Q: The serine that typically carries an acyl carrier protein's phosphopantetheine arm lies at the edge of this binding site. The target is such a protein, from Actinomycetes: MSVPVRPQHEAHLEVTVSIPDIDVPLRDDIRAVVADILEIDAADIGWTTGFRGEHGADSLTAIEILSALERRFGITIDQDLLSTMTDLSNTYAVIVEAVGKR

The starting binder is a nanobody: QVQLQESGGGLVQAGGSLRLSCAVSGISISNADMYWYRQAPGKQRELVAIITERGLTGYADSAKGRFTISRDNTKNTVYLQMDNLKPEDTAVYYCNAKHGGVRYWGQGTQVTVSS

Computed backbone of the complex, before any changes:
């Protein structure tokens, strides 16, 4: 049984910004840590749902999340990135980068 | 046997300053996130300031620019410097430590700011 040849010239035209392949266990770990700090069900945290706007997080909550993630993954997160950790997708990107450098 | 003992509270006139201390025993604060909370009569307890294990600090909007949290790991002690105090800062102030996933609370110290 042969596999059909895919067109080599035809590339998927994606938006210029794309989300990398998701490490699902890592994402779920991050979601659980964030949910614990926010005191909500992890299932209620969407990929792009803003922590501040949708889940009532404030600047103190953001620091708690950063500290909890540092401890969970044994990493140091550049504090300049705190303002970018506004939802699960942005936070995931920060963690992936930091875990890769440890 | 973890104990947190707050001190430094008292009566102060509006515009004045107080320095709260939290002496900790039974754990090393070098491995803990440290917090100051406050609770005014009839109100919910609120987080005022955090200092993380590695020294990152954060403040409630009501405290920014007036309060400074700090730690001295060699004395196993956390501080809250409170400047330009206002009557609405009147509350019982509690120290809190998060260590190994567990929260430990002090007994609180009263701060009263008169107009």
């Amino acid at each position: 049984m042969s596999v059909p040849v895919r067109p080599q010239h035809e590339a998927h035209l994606e938006v210029t910004v794309s989300i990398p392949d998701i490490d699902v266990p890592l994402r779920d770990d991050i979601r659980a840590v964030v949910a614990d700090i926010l005191e909500i069900d992890a299932a209620d945290i969407g990929w792009t749902t803003g922590f501040r706007g949708e889940h009532g997080a404030d600047s103190l909550t953001a620091i708690e999340i950063l500290s909890a993630l540092e401890r969970r993954f044994g990493i140091t997160i550049d504090q300049d990135l705190l303002s970018t950790m506004t939802d699960l997708s942005n936070t995931y990107a920060v963690i992936v980068e930091a875990v890769g450098k440890r | 046997q973890v104990q947190l003992q707050e001190s430094g509270g008292g009566l102060v006139q509006a515009g004045g300053s107080l320095r709260l201390s939290c002496a900790v025993s039974g754990i090393s604060i070098s491995n803990a996130d440290m917090y100051w909370y406050r609770q005014a009569p009839g109100k919910q307890r609120e987080l005022v300031a955090i200092i993380t294990e590695r020294g990152l600090t954060g403040y409630a909007d009501s405290a920014k620019g007036r309060f400074t949290i700090s730690r001295d790991n060699t004395k196993n002690t956390v501080y809250l410097q409170m400047d330009n105090l206002k009557p609405e800062d009147t509350a019982v102030y509690y120290c809190n430590a998060k260590h190994g996933g567990v929260r430990y609370w002090g007994q609180g110290t009263q701060v009263t700011v008169s107009s």

How should I read the results?

A: Every structure and binding effect here is computed, and none is measured. Numbering runs sequentially along each chain, without an antibody scheme. Each round alters the binder and is compared with the baseline, the best design so far.

Q: What does Arg54Ile do in CDR2?

A: Arg54 forms a salt bridge with target Glu70, packs against it and Thr76, and hydrogen-bonds to Ile77's backbone. Predicted binding is far weaker. No reliable pose emerges, plausibly because isoleucine can make neither polar link.

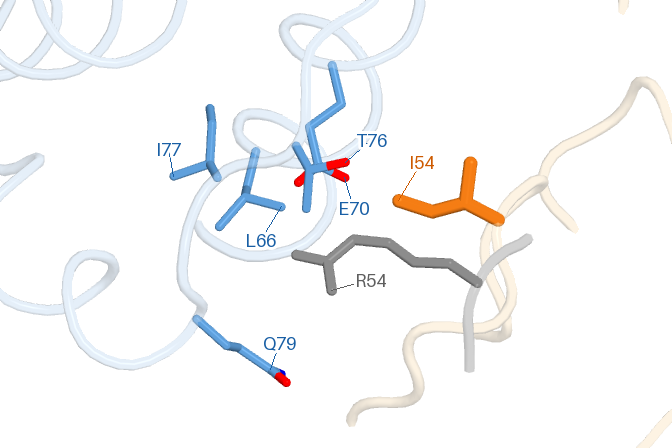
Arg54Ile near target Glu70, Thr76 and Ile77, with the old side chain gray, the new orange and target residues blue. Throughout, dashed lines are the polar contacts of just the one model drawn; the discussion ignores those that don't recur across predictions.

Q: And Gly58Ser, also in CDR2?

A: Gly58 only grazes target Leu60 and Ile63. Predicted affinity is essentially unchanged, so the baseline stays. Serine packs against both and hydrogen-bonds to target Ser59, perhaps just repaying the cost of shedding water.

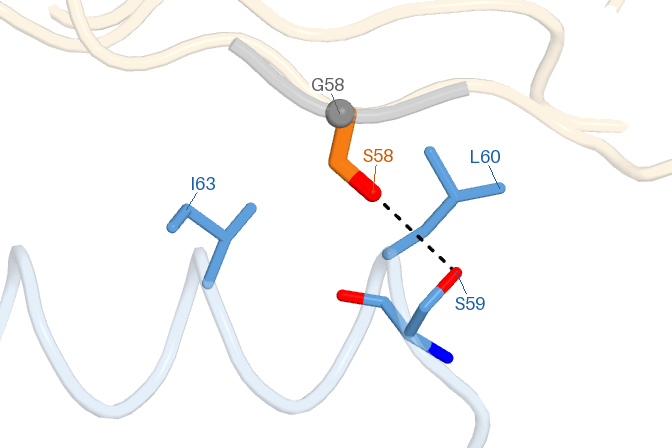
Gly58Ser beside target Ser59, Leu60 and Ile63.

Q: What about Asp33Met in CDR1 with Lys98Thr in CDR3?

A: Asp33 hydrogen-bonds to target Ser67 and pairs with Arg71, while Lys98 brushes target Asp36 and Ile37. The modelled interface deteriorates sharply. Methionine rests against target Glu64 and Ser67, and threonine finds no steady partner. Losing charges that complement the target may hurt, though neither substitution is isolated.

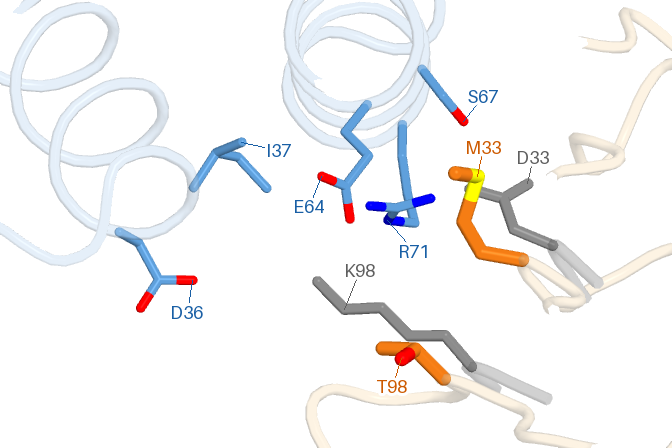
Asp33Met and Lys98Thr with target Asp36, Ile37, Glu64, Ser67 and Arg71.

Q: How does Gly58Asp fare?

A: It replaces the glycine skimming target Leu60 and Ile63, and underperforms in silico. Aspartate packs against both without a hydrogen bond, which may leave its charge poorly satisfied.

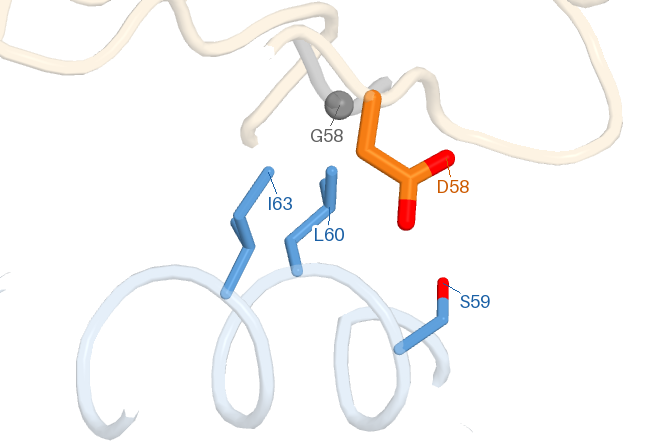
Gly58Asp near target Ser59, Leu60 and Ile63.

Q: And Arg54Met?

A: This replaces the arginine linked to target Glu70, Thr76 and Ile77. Predicted affinity decreases greatly. Methionine hardly reaches Glu70 and Thr76, suggesting that length without charge or hydrogen-bond donors is insufficient.

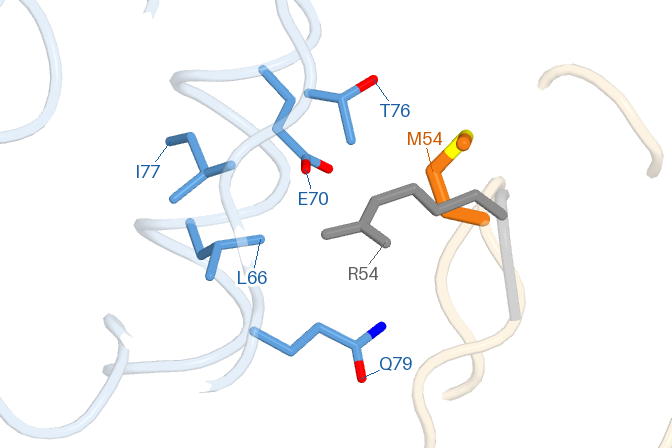
Arg54Met facing target Glu70, Thr76 and Ile77.

Q: What happens with Gly58Tyr plus Tyr59Leu?

A: Gly58 lightly touches target Leu60 and Ile63, and binder Tyr59 grazes target Ser59 and Leu60. The variant is expected to be a much weaker binder. The pose shifts, with Tyr58 against target Ile63 and Leu82, and Leu59 lacking steady contact. The new ring may crowd the interface, but either substitution could contribute.

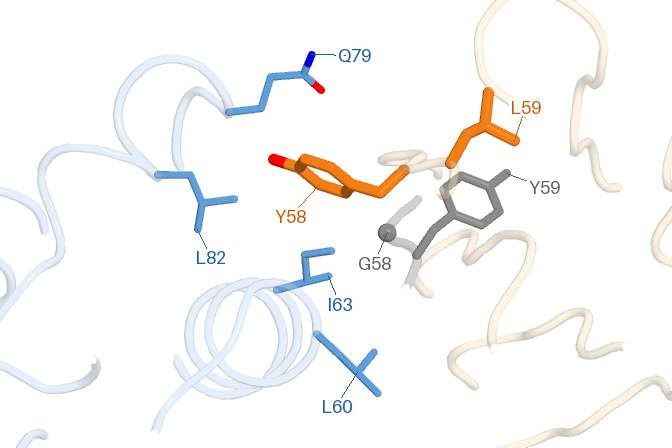
Gly58Tyr and Tyr59Leu with target Leu60, Ile63 and Leu82.

Q: And Ile50Trp with Arg54Tyr?

A: Ile50, in CDR2, lies against target Ile63 and Glu64, while Arg54 holds Glu70 and Ile77. Predicted binding is far weaker, and no dependable pose results. Losing arginine could suffice, so tryptophan's effect is unknown.

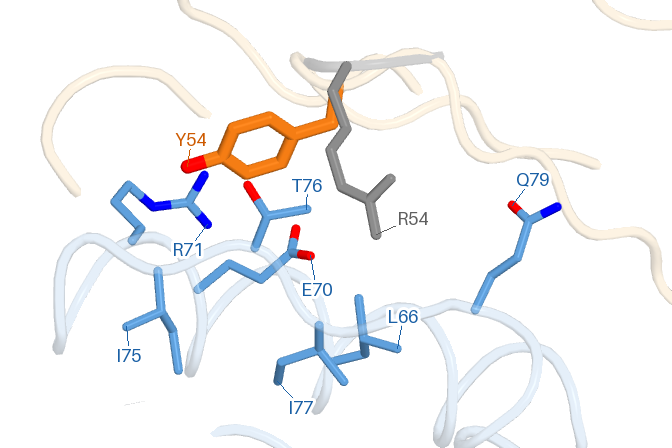
Arg54Tyr, laid onto the earlier pose, near target Glu70, Thr76 and Ile77.

Q: What does Tyr35Met do in CDR1?

A: Tyr35 packs against target Glu64 and hydrogen-bonds to it. The modelled interface improves, making this the baseline. Methionine keeps only the packing, but binder Lys98 now meets target Ile37, and binder Arg103, already paired with target Glu64, gains a salt bridge to Glu39. A slimmer, flexible side chain may let CDR3 settle closer.

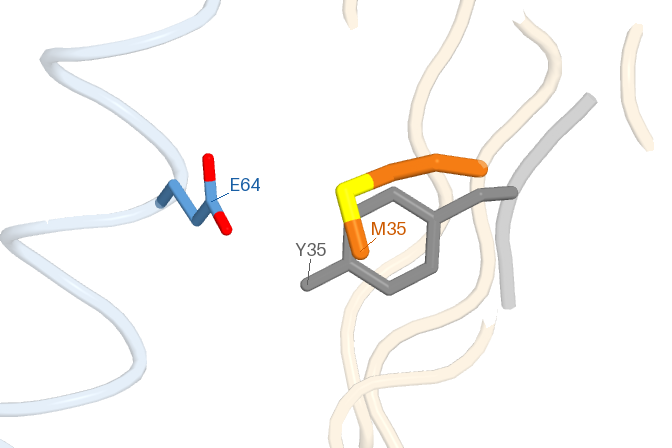
Tyr35Met beside target Glu64.

Q: And Arg54Ser?

A: Arg54 still links to target Glu70 and the Ile77 backbone. Predicted affinity decreases. Serine scarcely touches Glu70 and seems too short to replace either link.

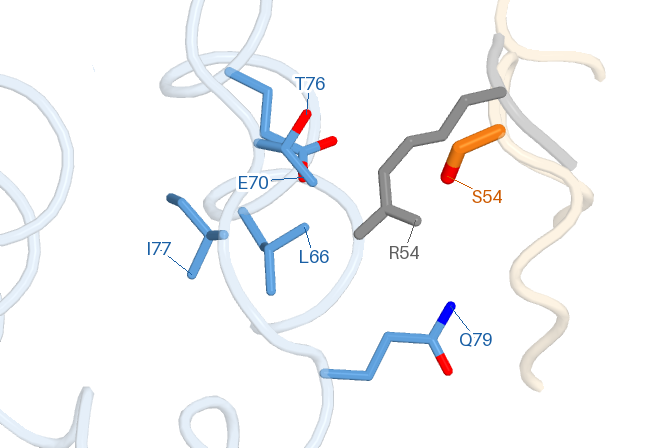
Arg54Ser near target Glu70 and Ile77.

Q: How does Lys98Arg fare?

A: Lys98 now pairs with target Asp36 and packs against Ile37. The variant outperforms in silico and is carried forward. Arginine keeps both contacts, so they alone don't explain the gain; its broader charged group may engage aspartate better.

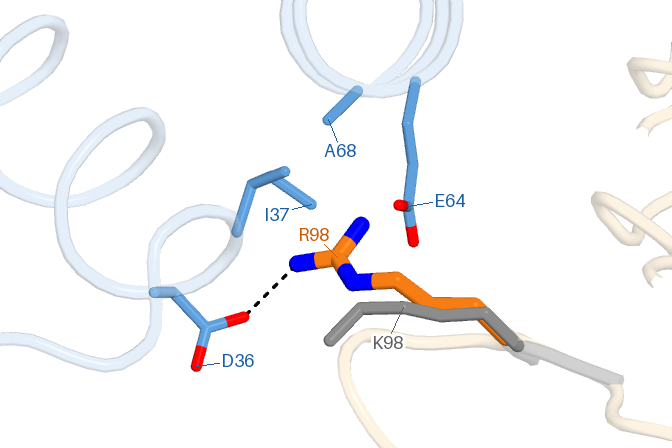
Lys98Arg with target Asp36 and Ile37.

Q: What about Thr52Phe in CDR2?

A: Thr52 sits against target Ser67. Predicted binding becomes much weaker. The binder adopts a different pose, with phenylalanine on target Leu81, Ala93, Val94 and Glu97, probably because the original spot cannot fit a ring.

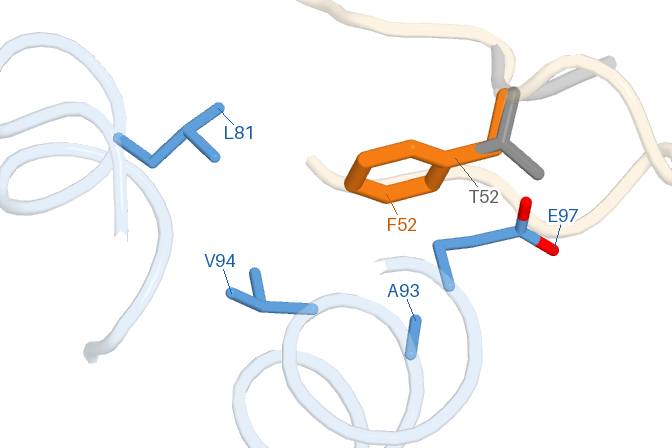
Thr52Phe, with the old binder laid onto the new pose, near target Leu81, Ala93, Val94 and Glu97.

Q: And Glu53Asp with Gly58Met?

A: Binder Glu53 pairs with target Arg71, and Gly58 skims Leu60 and Ile63. The modelled interface deteriorates. Methionine packs against target Ser59, Leu60 and Ile63. Aspartate keeps the salt bridge but sits near target Glu70, so repulsion is one possible cause, though the two substitutions cannot be separated.

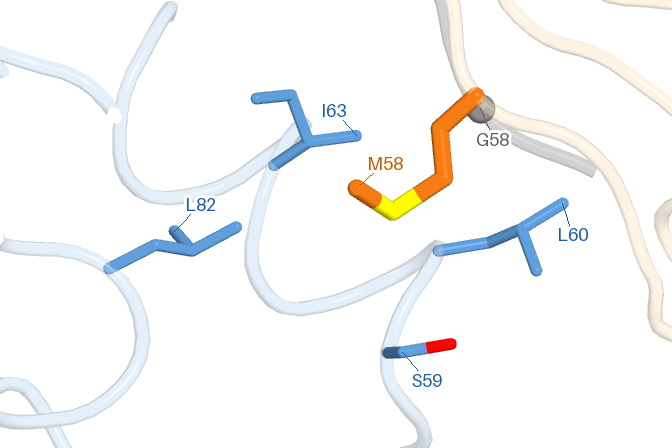
Gly58Met beside target Ser59, Leu60 and Ile63.

Q: What does Gly58Glu do?

A: Gly58 has only its faint contact with target Leu60 and Ile63. Predicted affinity holds about level, and glycine stays. Glutamate packs against both and hydrogen-bonds to target Ser59, but binder Met35 loses contact with target Glu64, possibly offsetting the gains.

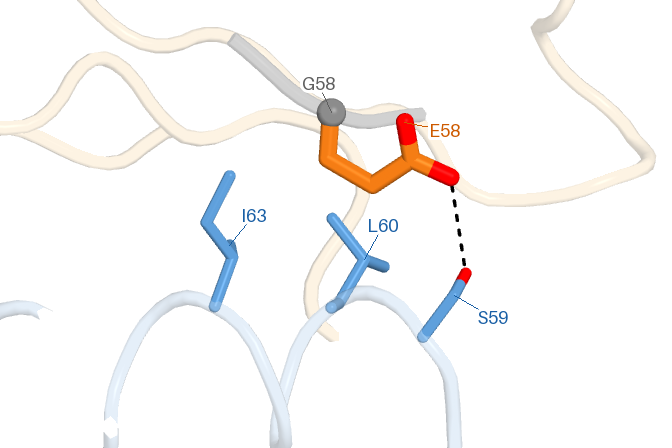
Gly58Glu with target Ser59, Leu60 and Ile63.

Q: And Leu56Gln in CDR2?

A: Leu56 rests against target Gln79. This design is expected to be a weaker binder. Glutamine hydrogen-bonds to Gln79, but binder Arg54 loses its packing on target Glu70 and its bond to Ile77, apparently a poor trade.

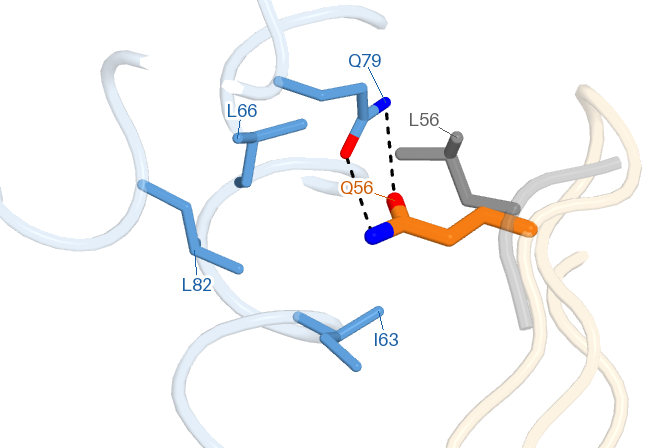
Leu56Gln near target Ile63 and Gln79.

Q: How about Gly101Glu in CDR3?

A: Gly101 barely reaches target Asp36. Predicted binding is weaker, despite a new salt bridge to target Arg72. The contacts don't explain this; the loop may need glycine's flexibility.

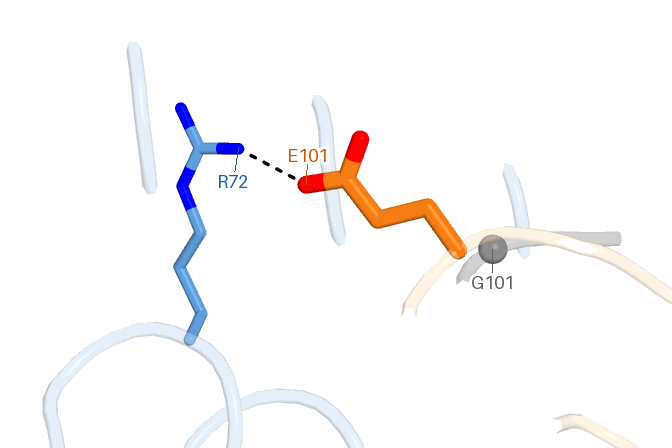
Gly101Glu with target Arg72.

Q: And Leu56Tyr?

A: The leucine against target Gln79 is replaced, and the variant underperforms in silico. Tyrosine also packs there, but binder Arg54 loses its packing on target Glu70. As with glutamine, the cost may come from disturbing that arginine.

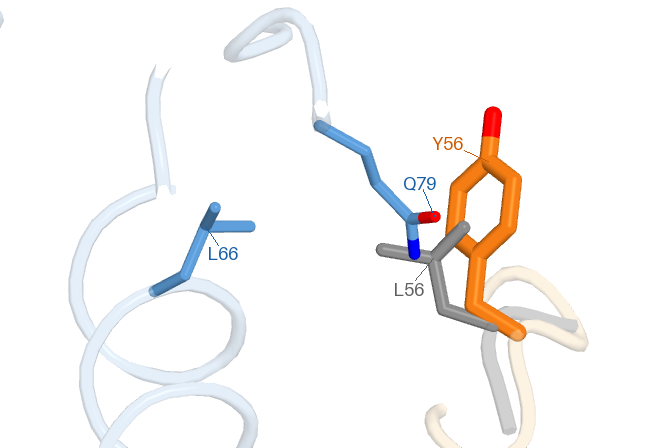
Leu56Tyr beside target Leu66 and Gln79.

Q: What happens with Arg98His?

A: Arg98 pairs with target Asp36 and lies against Ile37. Predicted affinity decreases. Histidine only brushes those residues and Arg71. Shorter and mostly neutral, it probably cannot sustain the salt bridge.

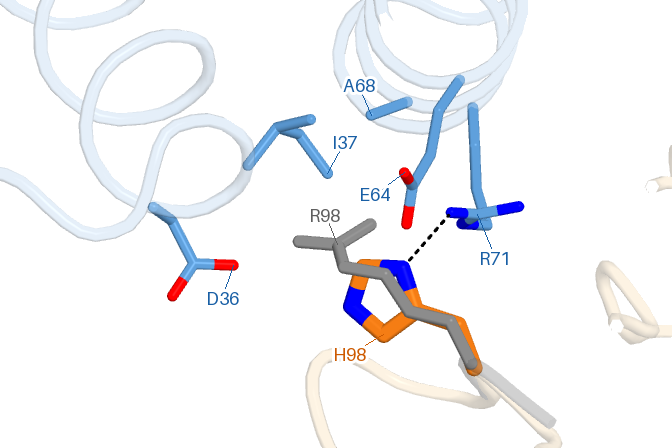
Arg98His near target Asp36, Ile37 and Arg71.

Q: And Gly58Asp with Tyr59Ile?

A: Gly58 grazes target Leu60 and Ile63, and binder Tyr59 grazes target Ser59 and Leu60. Predicted binding is stronger, and both substitutions are kept. Aspartate packs against Leu60 and Ile63 and now hydrogen-bonds to Ser59. Ile59 just touches Leu60, which binder Ile50 also gains as a partner. Aspartate alone underperformed on an earlier baseline, so isoleucine or the intervening substitutions may help position it.

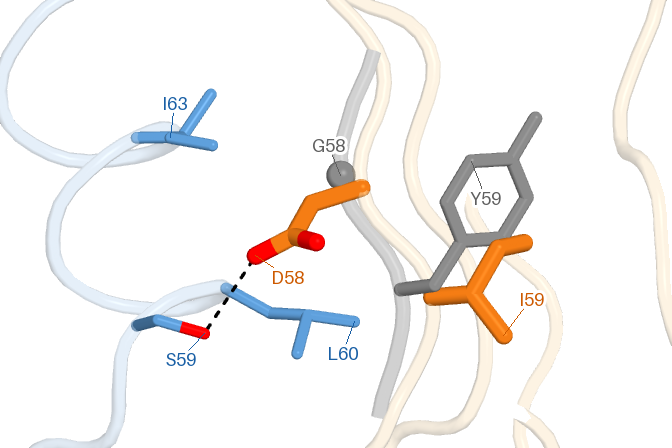
Gly58Asp and Tyr59Ile with target Ser59, Leu60 and Ile63.

Q: Which design is best overall?

A: The one combining Tyr35Met, Gly58Asp, Tyr59Ile and Lys98Arg. It has a confidently modelled interface and is expected to be a far stronger binder than the start: QVQLQESGGGLVQAGGSLRLSCAVSGISISNADMMWYRQAPGKQRELVAIITERGLTDIADSAKGRFTISRDNTKNTVYLQMDNLKPEDTAVYYCNARHGGVRYWGQGTQVTVSS

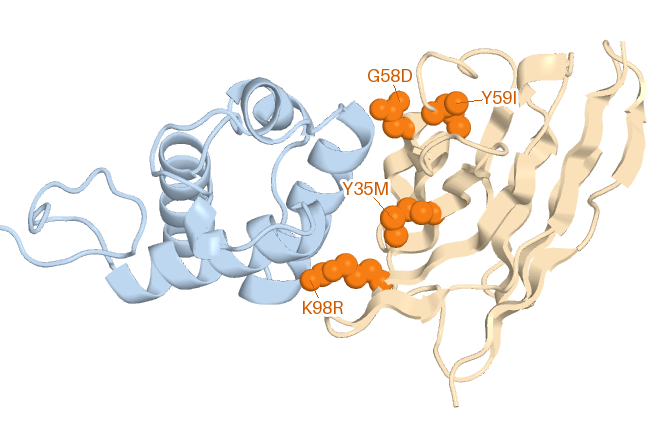
The final complex, with the target pale blue, the binder pale orange and changed side chains as orange spheres.

Q: What does this target want from a binder?

A: The predictions favor long, positive side chains facing its acidic residues. Binder Arg54 reaches target Glu70 and the Ile77 backbone, and every variant lacking it fares worse. Arg98 suits target Asp36 and Ile37, while binder Arg45 and Arg103 meet target Glu39, the latter also Glu64. Binder Glu53 supplies the opposite charge for target Arg71, and binder Asp33 hydrogen-bonds to target Ser67.

Between these, the predictions favor moderately sized nonpolar side chains: binder Leu47 and Ile50 on the target's Leu60 and Ile63 patch, Met35 against Glu64, and Leu56 against Gln79. Binder Asp58 bonds to target Ser59, but shows a gain only in a design with Ile59.

They disfavor aromatic rings at binder positions 52 and 56, and possibly 58, glutamate at 101, and new contacts gained at the expense of Arg54.